# Designing a minibinder against FabG

The target is the bacterial 3-oxoacyl-[acyl-carrier-protein] reductase FabG.

Target sequence: MLYSMVKGAQNAFIKGLAKELAPSGIRANAVSPGAVKTDMMNRFTQEDITMLEEEIPLGRLASPEEVADVIWFLASKQSSYITGQILSVNGGWYC

Starting binder sequence: SPNINIVILEKPSEDGDEIVYEAILKDENGNVSYAESSSLKEALKELLEKFSDEELKRKIKDLIDEAFEKYKEAQ

Predicted starting complex, target first:
Amino acid sequence: MLYSMVKGAQNAFIKGLAKELAPSGIRANAVSPGAVKTDMMNRFTQEDITMLEEEIPLGRLASPEEVADVIWFLASKQSSYITGQILSVNGGWYC
Amino acid sequence: SPNINIVILEKPSEDGDEIVYEAILKDENGNVSYAESSSLKEALKELLEKFSDEELKRKIKDLIDEAFEKYKEAQ
Repeated sequence: MLYSMVKGAQNAFIKGLAKELAPSGIRANAVSPGAVKTDMMNRFTQEDITMLEEEIPLGRLASPEEVADVIWFLASKQSSYITGQILSVNGGWYC
Repeated sequence: SPNINIVILEKPSEDGDEIVYEAILKDENGNVSYAESSSLKEALKELLEKFSDEELKRKIKDLIDEAFEKYKEAQ
């Protein structure tokens, strides 16, 4: 799967939305996952998956659970000082 | 004070041909709502329609509309 194509204008919108919502006690963040081990990946050969994993510094695809954990962290009080951020969850694939 | 959190997840469409946005909202009571669209603006609007608190829904809608006007849409 292609990595996230979060455009600069969409990044700016997410940041602006967070600034507008912050006085109301509302935080807004985004998650941009890289390559995730989903049912869609069942359509690729193991060789294709292996080649992709070699490009990823952590050496593997993310699990859906790892992405969900980030979403829930951003939705929780543990991230109470985080707003307006787009968090790439890509195993170091691209920075 | 209210603790409402919006998280936007970017993911591929079912066909893998485009990016879709899932807008996720956790309200002050811990309730979670979802909406999904190929348009970020539409995902957020659909999310708002799932609120039961009409006053809060109207306030958030106005803030979203103001944000889009200020930043002149995602290009």

All structures and outcomes here come from computation, not from experiment.

## V7M and E10N

Swapping in V7M and E10N renders the binder less potent in the prediction, so the starting design remains the parent.

Both positions lie on the binder's first strand. Met7 covers the same target residues as valine: Ile71, Leu74 and Ala75. Asn10 keeps the backbone pairing with target Val31, but trades glutamate's hydrogen bond to Ser32 for one to Gln10. Nearby, binder Ile6 and Leu9 lose packing on target Ala28 and Ile71, respectively. The strand may sit less snugly, through either swap.

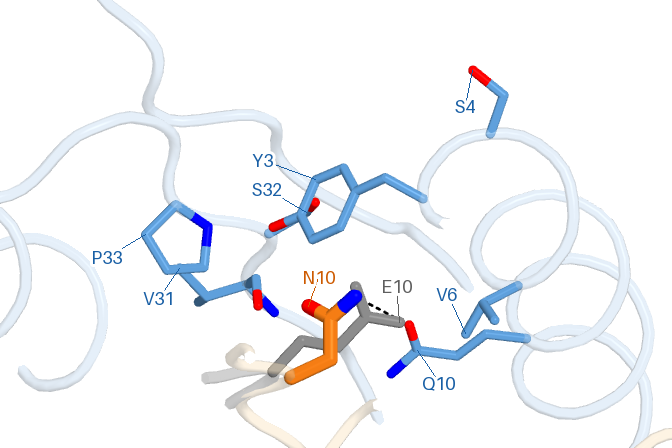
E10N near target Gln10, Val31 and Ser32, with the old side chain gray, the new one orange and the target blue. These views use one predicted model apiece and draw its polar contacts as dashes; the text counts only contacts that most of the models share.

## N5A and E66R

Together, N5A and E66R are predicted to make a tighter binder, and this variant becomes the parent.

On the first strand, Ala5 gives up asparagine's hydrogen bonds to target Arg27 and the Ala75 backbone, while still resting against Ala75. On the binder's second helix, Glu66 lies close to target Glu20, pairing two negative charges, whereas Arg66 forms a salt bridge there. Turning repulsion into attraction is a plausible explanation, although the swaps are not tested separately.

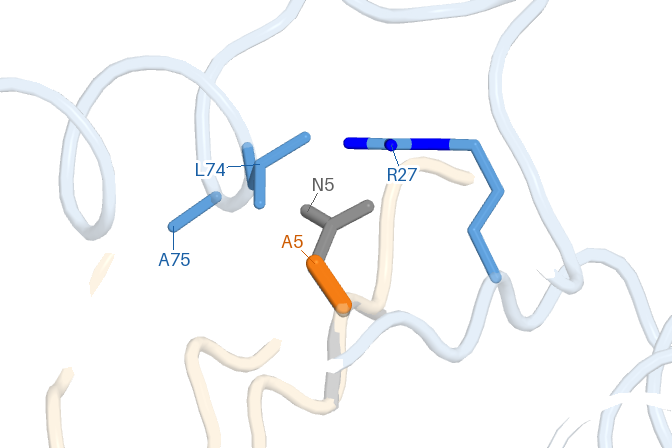
N5A beside target Arg27, Leu74 and Ala75.

## S1H and L9V

Once S1H and L9V are introduced, the modelled interaction stays about the same, and neither is kept.

The binder's first residue has no lasting contact as serine or histidine. On the first strand, the shorter Val9 loses leucine's contact with target Val31 but still meets Pro33 and Ile71. That hydrophobic patch appears to accept either side chain.

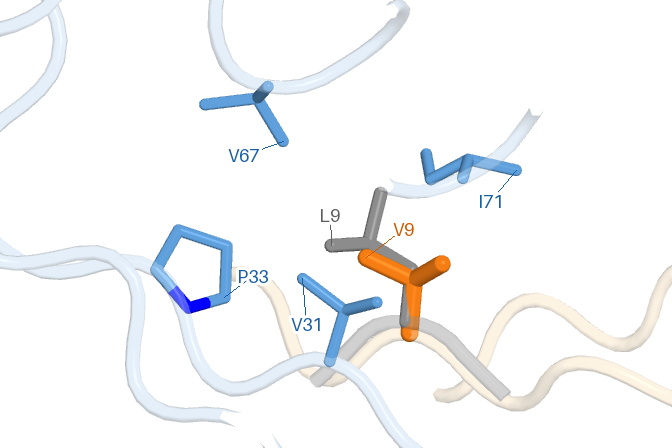
L9V among target Val31, Pro33, Val67 and Ile71.

## S1H and P2Y

Relative to the parent, S1H with P2Y leaves the predicted association essentially unchanged. The parent stays.

The binder's N-terminal loop does engage more. His1 lies against target Pro23 and Ser24, with a hydrogen bond to the Pro23 backbone. Where Pro2 only grazes target Gly25, Tyr2 pairs its backbone with Ser24 and leans on Ile26. Binder Ile4 also gains a backbone bond to target Gly25. Perhaps the cost of ordering a flexible end offsets these additions.

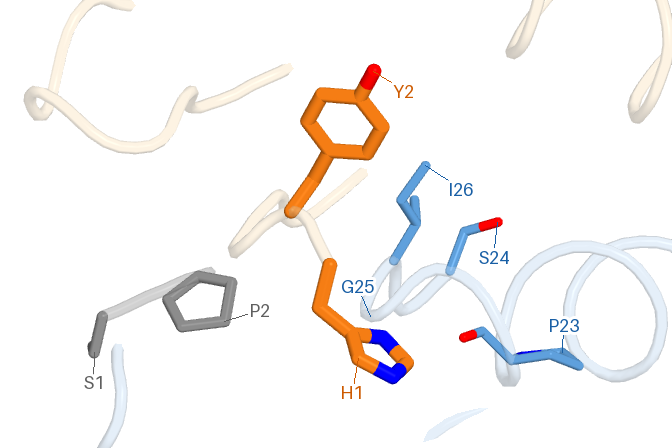
S1H and P2Y beside target Pro23, Ser24, Gly25 and Ile26, with the old binder laid onto the new pose.

## S1Q and L9V

The pair S1Q and L9V seems not to matter for predicted binding, and is set aside.

Binder Gln1, like serine, finds no stable partner. Val9 again retains target Pro33 and Ile71 while letting go of Val31, which supports the idea that this last contact is dispensable.

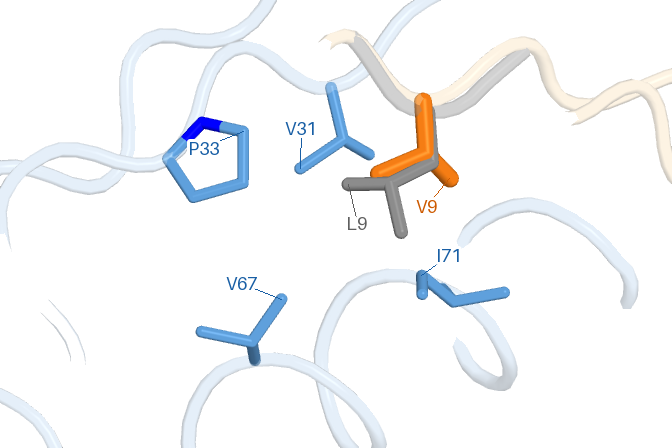
L9V with target Val31, Pro33, Val67 and Ile71.

## L9V and I60L

The complex with the L9V and I60L variant is predicted to hold together more tightly, making this the new parent.

Binder Val9 behaves as before. On the second helix, Leu60 contacts target Ile26, just as isoleucine does. Since L9V makes no difference with its earlier partners, one might suspect that leucine's shape or greater helix propensity matters. However, I60L is not tested alone, and the contacts do not explain the gain.

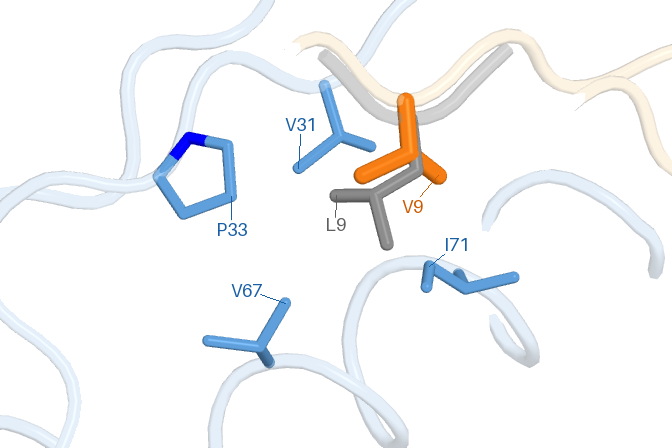
L9V facing target Val31, Pro33, Val67 and Ile71.

## I64V and E73A

In the model, I64V with E73A renders the binder neither more nor less potent, so the parent is retained.

Both sit on the binder's second helix. Position 64 only brushes target Leu17, as isoleucine or valine, and position 73 makes no lasting contact in either form. These side chains appear peripheral to the interface.

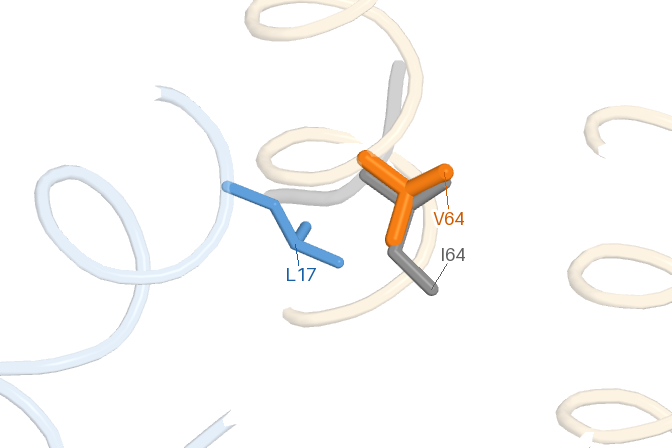
I64V near target Leu17.

## V9L and K26A

V9L and K26A are expected to make a looser binder than the parent, and are dropped.

Binder Leu9 regains contact with target Val31. On the second strand, shortening Lys26 to alanine removes most of its contact with target Ala75. Lysine's long hydrocarbon stem can provide useful packing, and its loss may matter, but a cost from restoring leucine cannot be excluded.

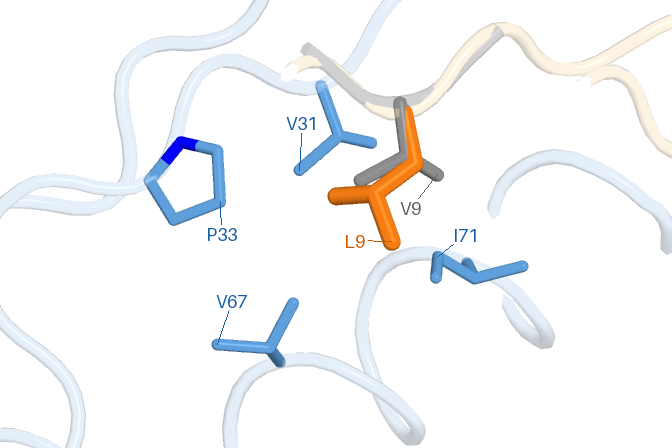
V9L among target Val31, Pro33, Val67 and Ile71.

## I8L and A67S

Once I8L and A67S are introduced, the predicted interaction weakens sharply. The parent stands.

Binder Leu8 preserves the first strand's packing on target Ile14 and Ala30, and its backbone bonds to Asn29 and Val31. On the second helix, Ala67 nestles against target Phe13, Leu17 and Glu20, whereas Ser67 keeps only Phe13. A hydroxyl may be poorly suited to this largely nonpolar spot. Binder Asn3 also loses its bond to the target Ala75 backbone, and binder Tyr21 its contact with target Gln10.

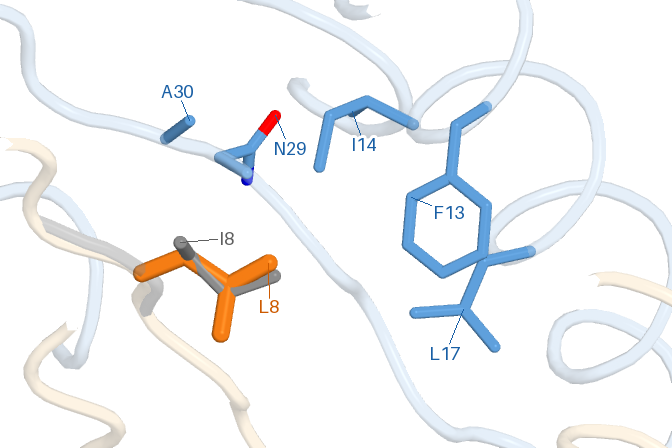
I8L near target Phe13, Ile14, Leu17, Asn29 and Ala30.

## E10L and F68L

Relative to the parent, E10L with F68L weakens the computed association, and neither is carried forward.

In this parent, binder Glu10 forms a salt bridge with target Lys7. Leucine keeps the backbone pairing with Val31 but cannot supply the charge. On the second helix, Leu68 still meets target Phe13, though without an aromatic ring. Either loss could contribute, and binder Asn3 again loses its bond to target Ala75.

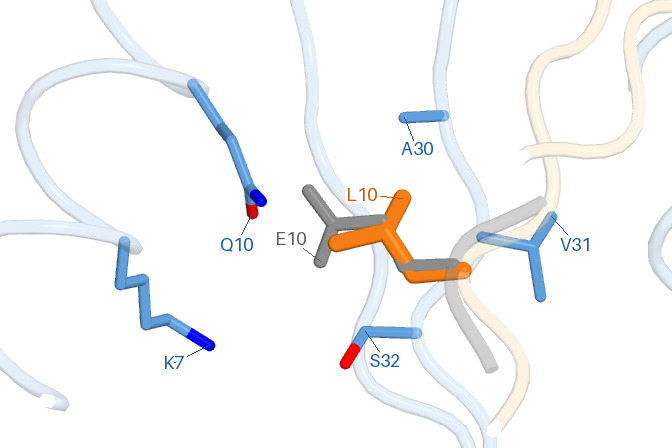
E10L beside target Lys7, Gln10, Val31 and Ser32.

## I8L and Y21A

Combining I8L with Y21A seems to hurt binding in the prediction, so the parent is kept.

Binder Leu8 again matches isoleucine's contacts, although leucine generally favors strands less. On the second strand, Tyr21 lies against target Gln10, which alanine cannot reach. Binder Glu10 picks up a hydrogen bond to that glutamine, while Asn3 loses its bond to target Ala75. The new bond apparently does not cover the losses.

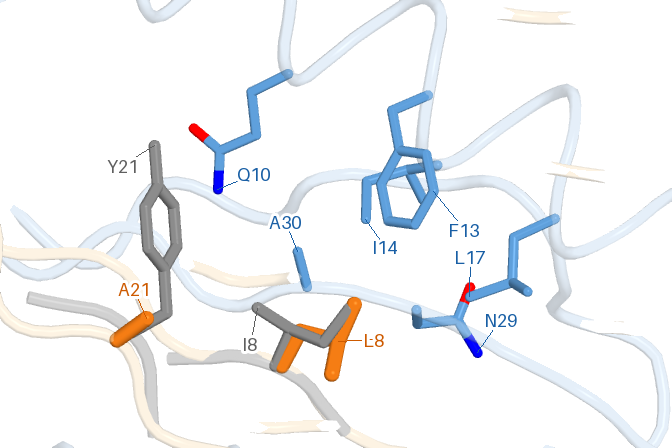
I8L and Y21A with target Gln10, Phe13, Ile14, Leu17, Asn29 and Ala30.

## I6Y and R66D

The complex carrying I6Y and R66D is modelled as less tight than the parent's, and the variant is discarded.

On the binder's first strand, Tyr6 keeps the backbone bonds to target Arg27 and Asn29 and the contact with Ala28, but reaches Leu21 instead of Ile26. Asp66 replaces the salt bridge to target Glu20 with like charges. This mirrors the earlier result with E66R and suggests a preference for positive charge, although the bulky tyrosine may share the cost.

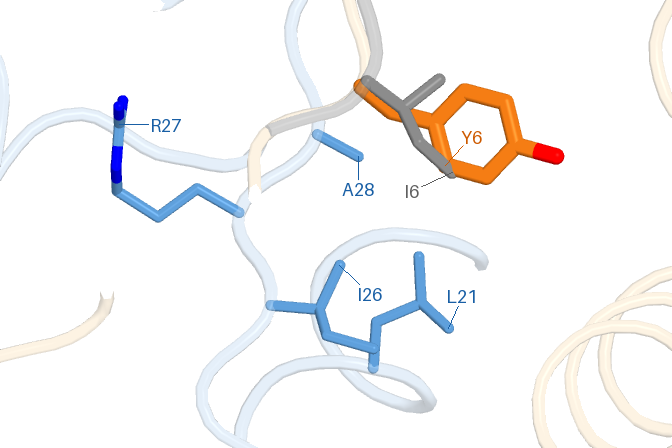
I6Y beside target Leu21, Ile26, Arg27 and Ala28.

## K26E and Y71F

K26E with Y71F renders the binder less potent by prediction, leaving the parent in place.

Binder Glu26 still rests on target Ala75, with the opposite charge. On the second helix, Phe71 keeps tyrosine's contact with target Phe13 and adds Ala9 and Ala12, while binder Tyr21 loses target Gln10. Broader hydrophobic contact is not enough here, and the cause of the decline is unclear.

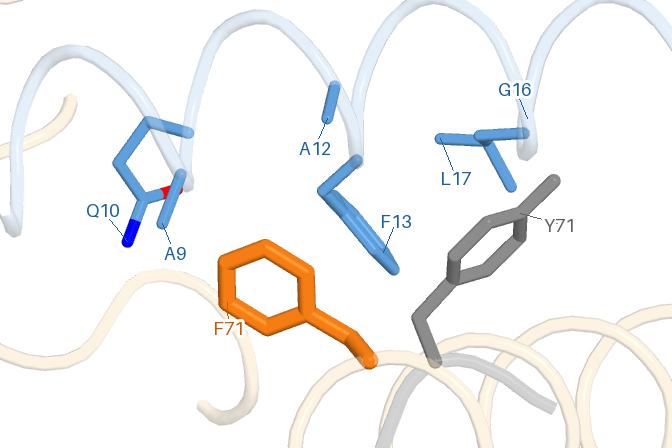
Y71F near target Ala9, Ala12 and Phe13.

## A5L and A67S

A5L and A67S are predicted to make a much looser binder than the parent, and both are rejected.

Binder Leu5 reaches beyond target Ala75 to Arg27 and Leu74, but nearby Asn3 loses its hold on target Arg27, Ala75 and Lys77. Ser67 again retains only target Phe13. New contacts from binder Lys26, Leu63 and Ile64, to target Ala75, Leu17 and Phe13 respectively, do not compensate. Both variants containing A67S fall steeply, which casts suspicion on serine without isolating it.

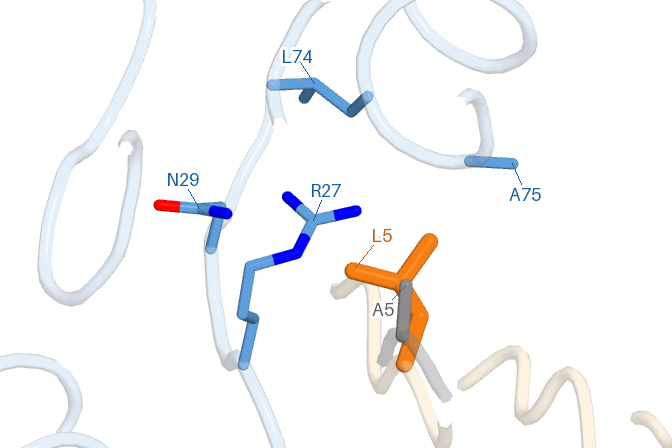
A5L among target Arg27, Asn29, Leu74 and Ala75.

## I8V and L60A

Once I8V and L60A are introduced, the modelled interaction weakens, so the parent continues.

Both swaps shrink hydrophobic side chains. Binder Val8 keeps isoleucine's partners, but Ala60 loses target Ile26 and only skims Leu21. Binder Tyr71 also leaves target Phe13. The second helix may be less well seated, though the smaller Val8 could contribute too.

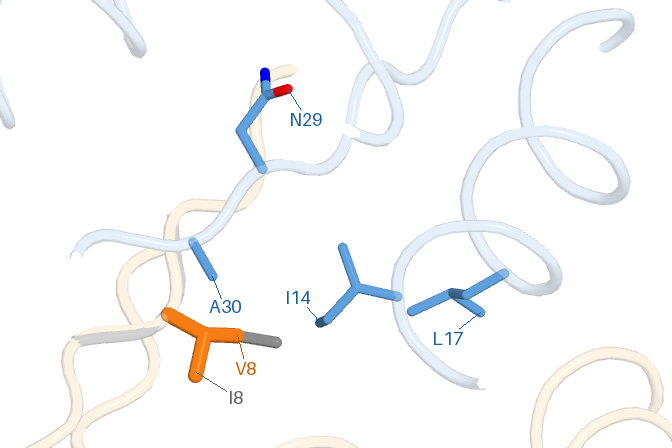
I8V near target Ile14, Leu17, Asn29 and Ala30.

## Y21R and L60I

Relative to the parent, Y21R with L60I greatly weakens the predicted association. Neither is adopted.

Binder Arg21 makes only glancing contact with target Val6 and Gln10, losing the packing of the tyrosine ring. Ile60 still meets target Ile26, and binder Tyr71 gains a hydrogen bond to the target Ala9 backbone. The result is consistent with preferences for both Tyr21 and Leu60, but cannot apportion them.

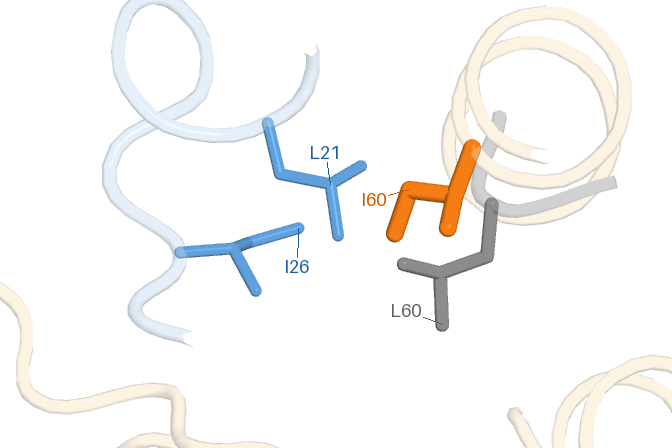
L60I beside target Leu21 and Ile26.

## I4F and K59H

In the prediction, I4F with K59H seems to hurt binding severely, and the parent is unchanged.

On the first strand, binder Phe4 maintains packing on target Ile26 and backbone pairing with Arg27. On the second helix, His59 hydrogen-bonds to target Ser24, which lysine scarcely touches. However, binder Asn3 loses its bonds to target Arg27 and Ala75. A bulky ring next door may disturb it, though the swaps remain confounded.

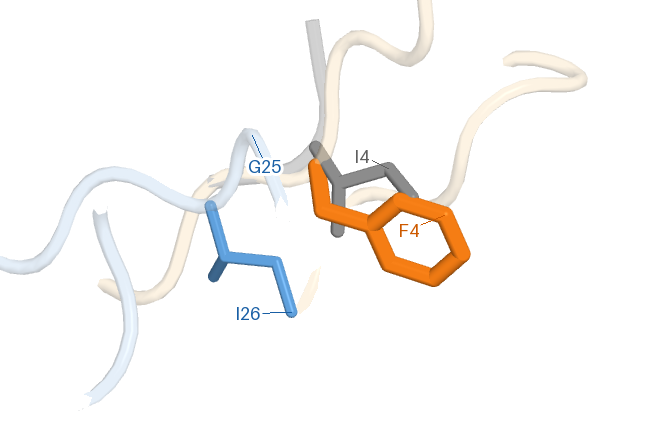
I4F near target Gly25 and Ile26.

## L44M and K59F

The complex with the L44M and K59F variant is expected to be far less tight, so these swaps are not kept.

On the binder's first helix, Leu44 contacts target Phe13, whereas Met44 only grazes Leu17. Phe59 gains nothing at target Ser24. Binder Leu60 also loses target Ile26, and Asn3 its bond to Ala75. Losses this scattered suggest a shift in how the binder sits.

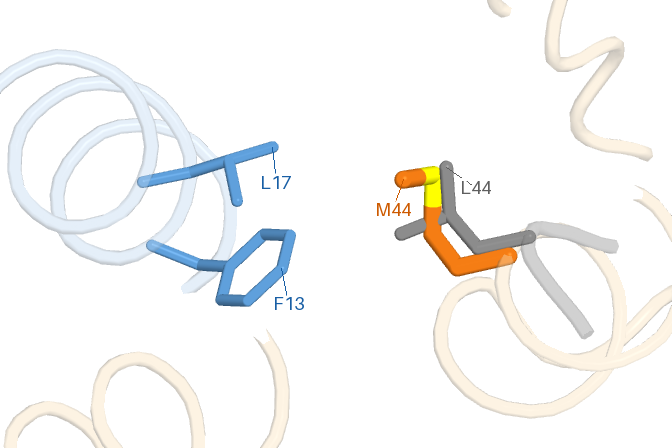
L44M near target Phe13 and Leu17.

## The final design and what FabG favors

The best design carries N5A, L9V, I60L and E66R. Its interface is modelled with confidence, and its predicted binding is far better than that of the starting design.

Final sequence: SPNIAIVIVEKPSEDGDEIVYEAILKDENGNVSYAESSSLKEALKELLEKFSDEELKRKLKDLIDRAFEKYKEAQ

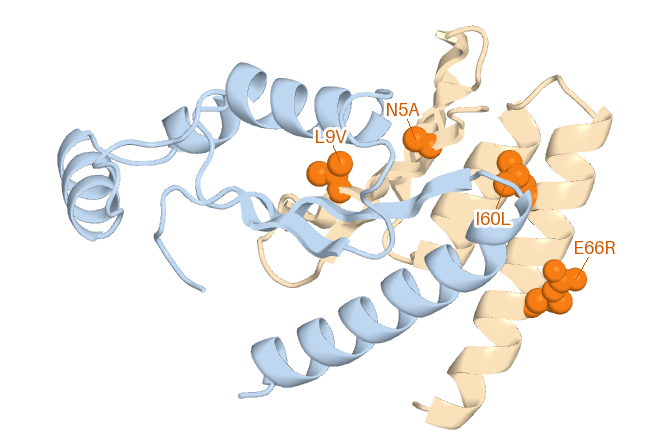
The whole final complex, with the target pale blue, the binder pale orange and the side chains that differ from the start as orange spheres.

The predictions favor a binder that extends the target's sheet. Binder Ile4, Ile6, Ile8 and Glu10 pair their backbones with target Arg27, Asn29 and Val31. Branched aliphatic side chains suit positions 4 and 6 to 9, covering target Ile14, Ile26, Ala28, Ala30, Pro33, Ile71 and Leu74. Small Ala5 is compatible with the hydrogen bonds of Asn3, while Tyr21 and Lys26 add packing from the second strand.

The binder's helices supply a hydrophobic surface. Leu40, Leu44, Ala67, Phe68 and Tyr71 surround target Phe13, while Leu60 and Leu63 meet target Ile26 and Leu21. Complementary charges complete the interface, with binder Arg66 and Lys70 facing target Glu20, and binder Glu10 facing target Lys7.

Because the swaps come in pairs, single-position preferences remain inferences. The predictions nevertheless argue against an acid at binder position 66, serine at 67, aromatic rings at 4, 6 or 59, and trimming 21, 26 or 60 to alanine. Extra contacts at the N-terminus bring no predicted benefit, so preserving the strand pairing, the packing around target Phe13 and the salt bridges appears to matter more.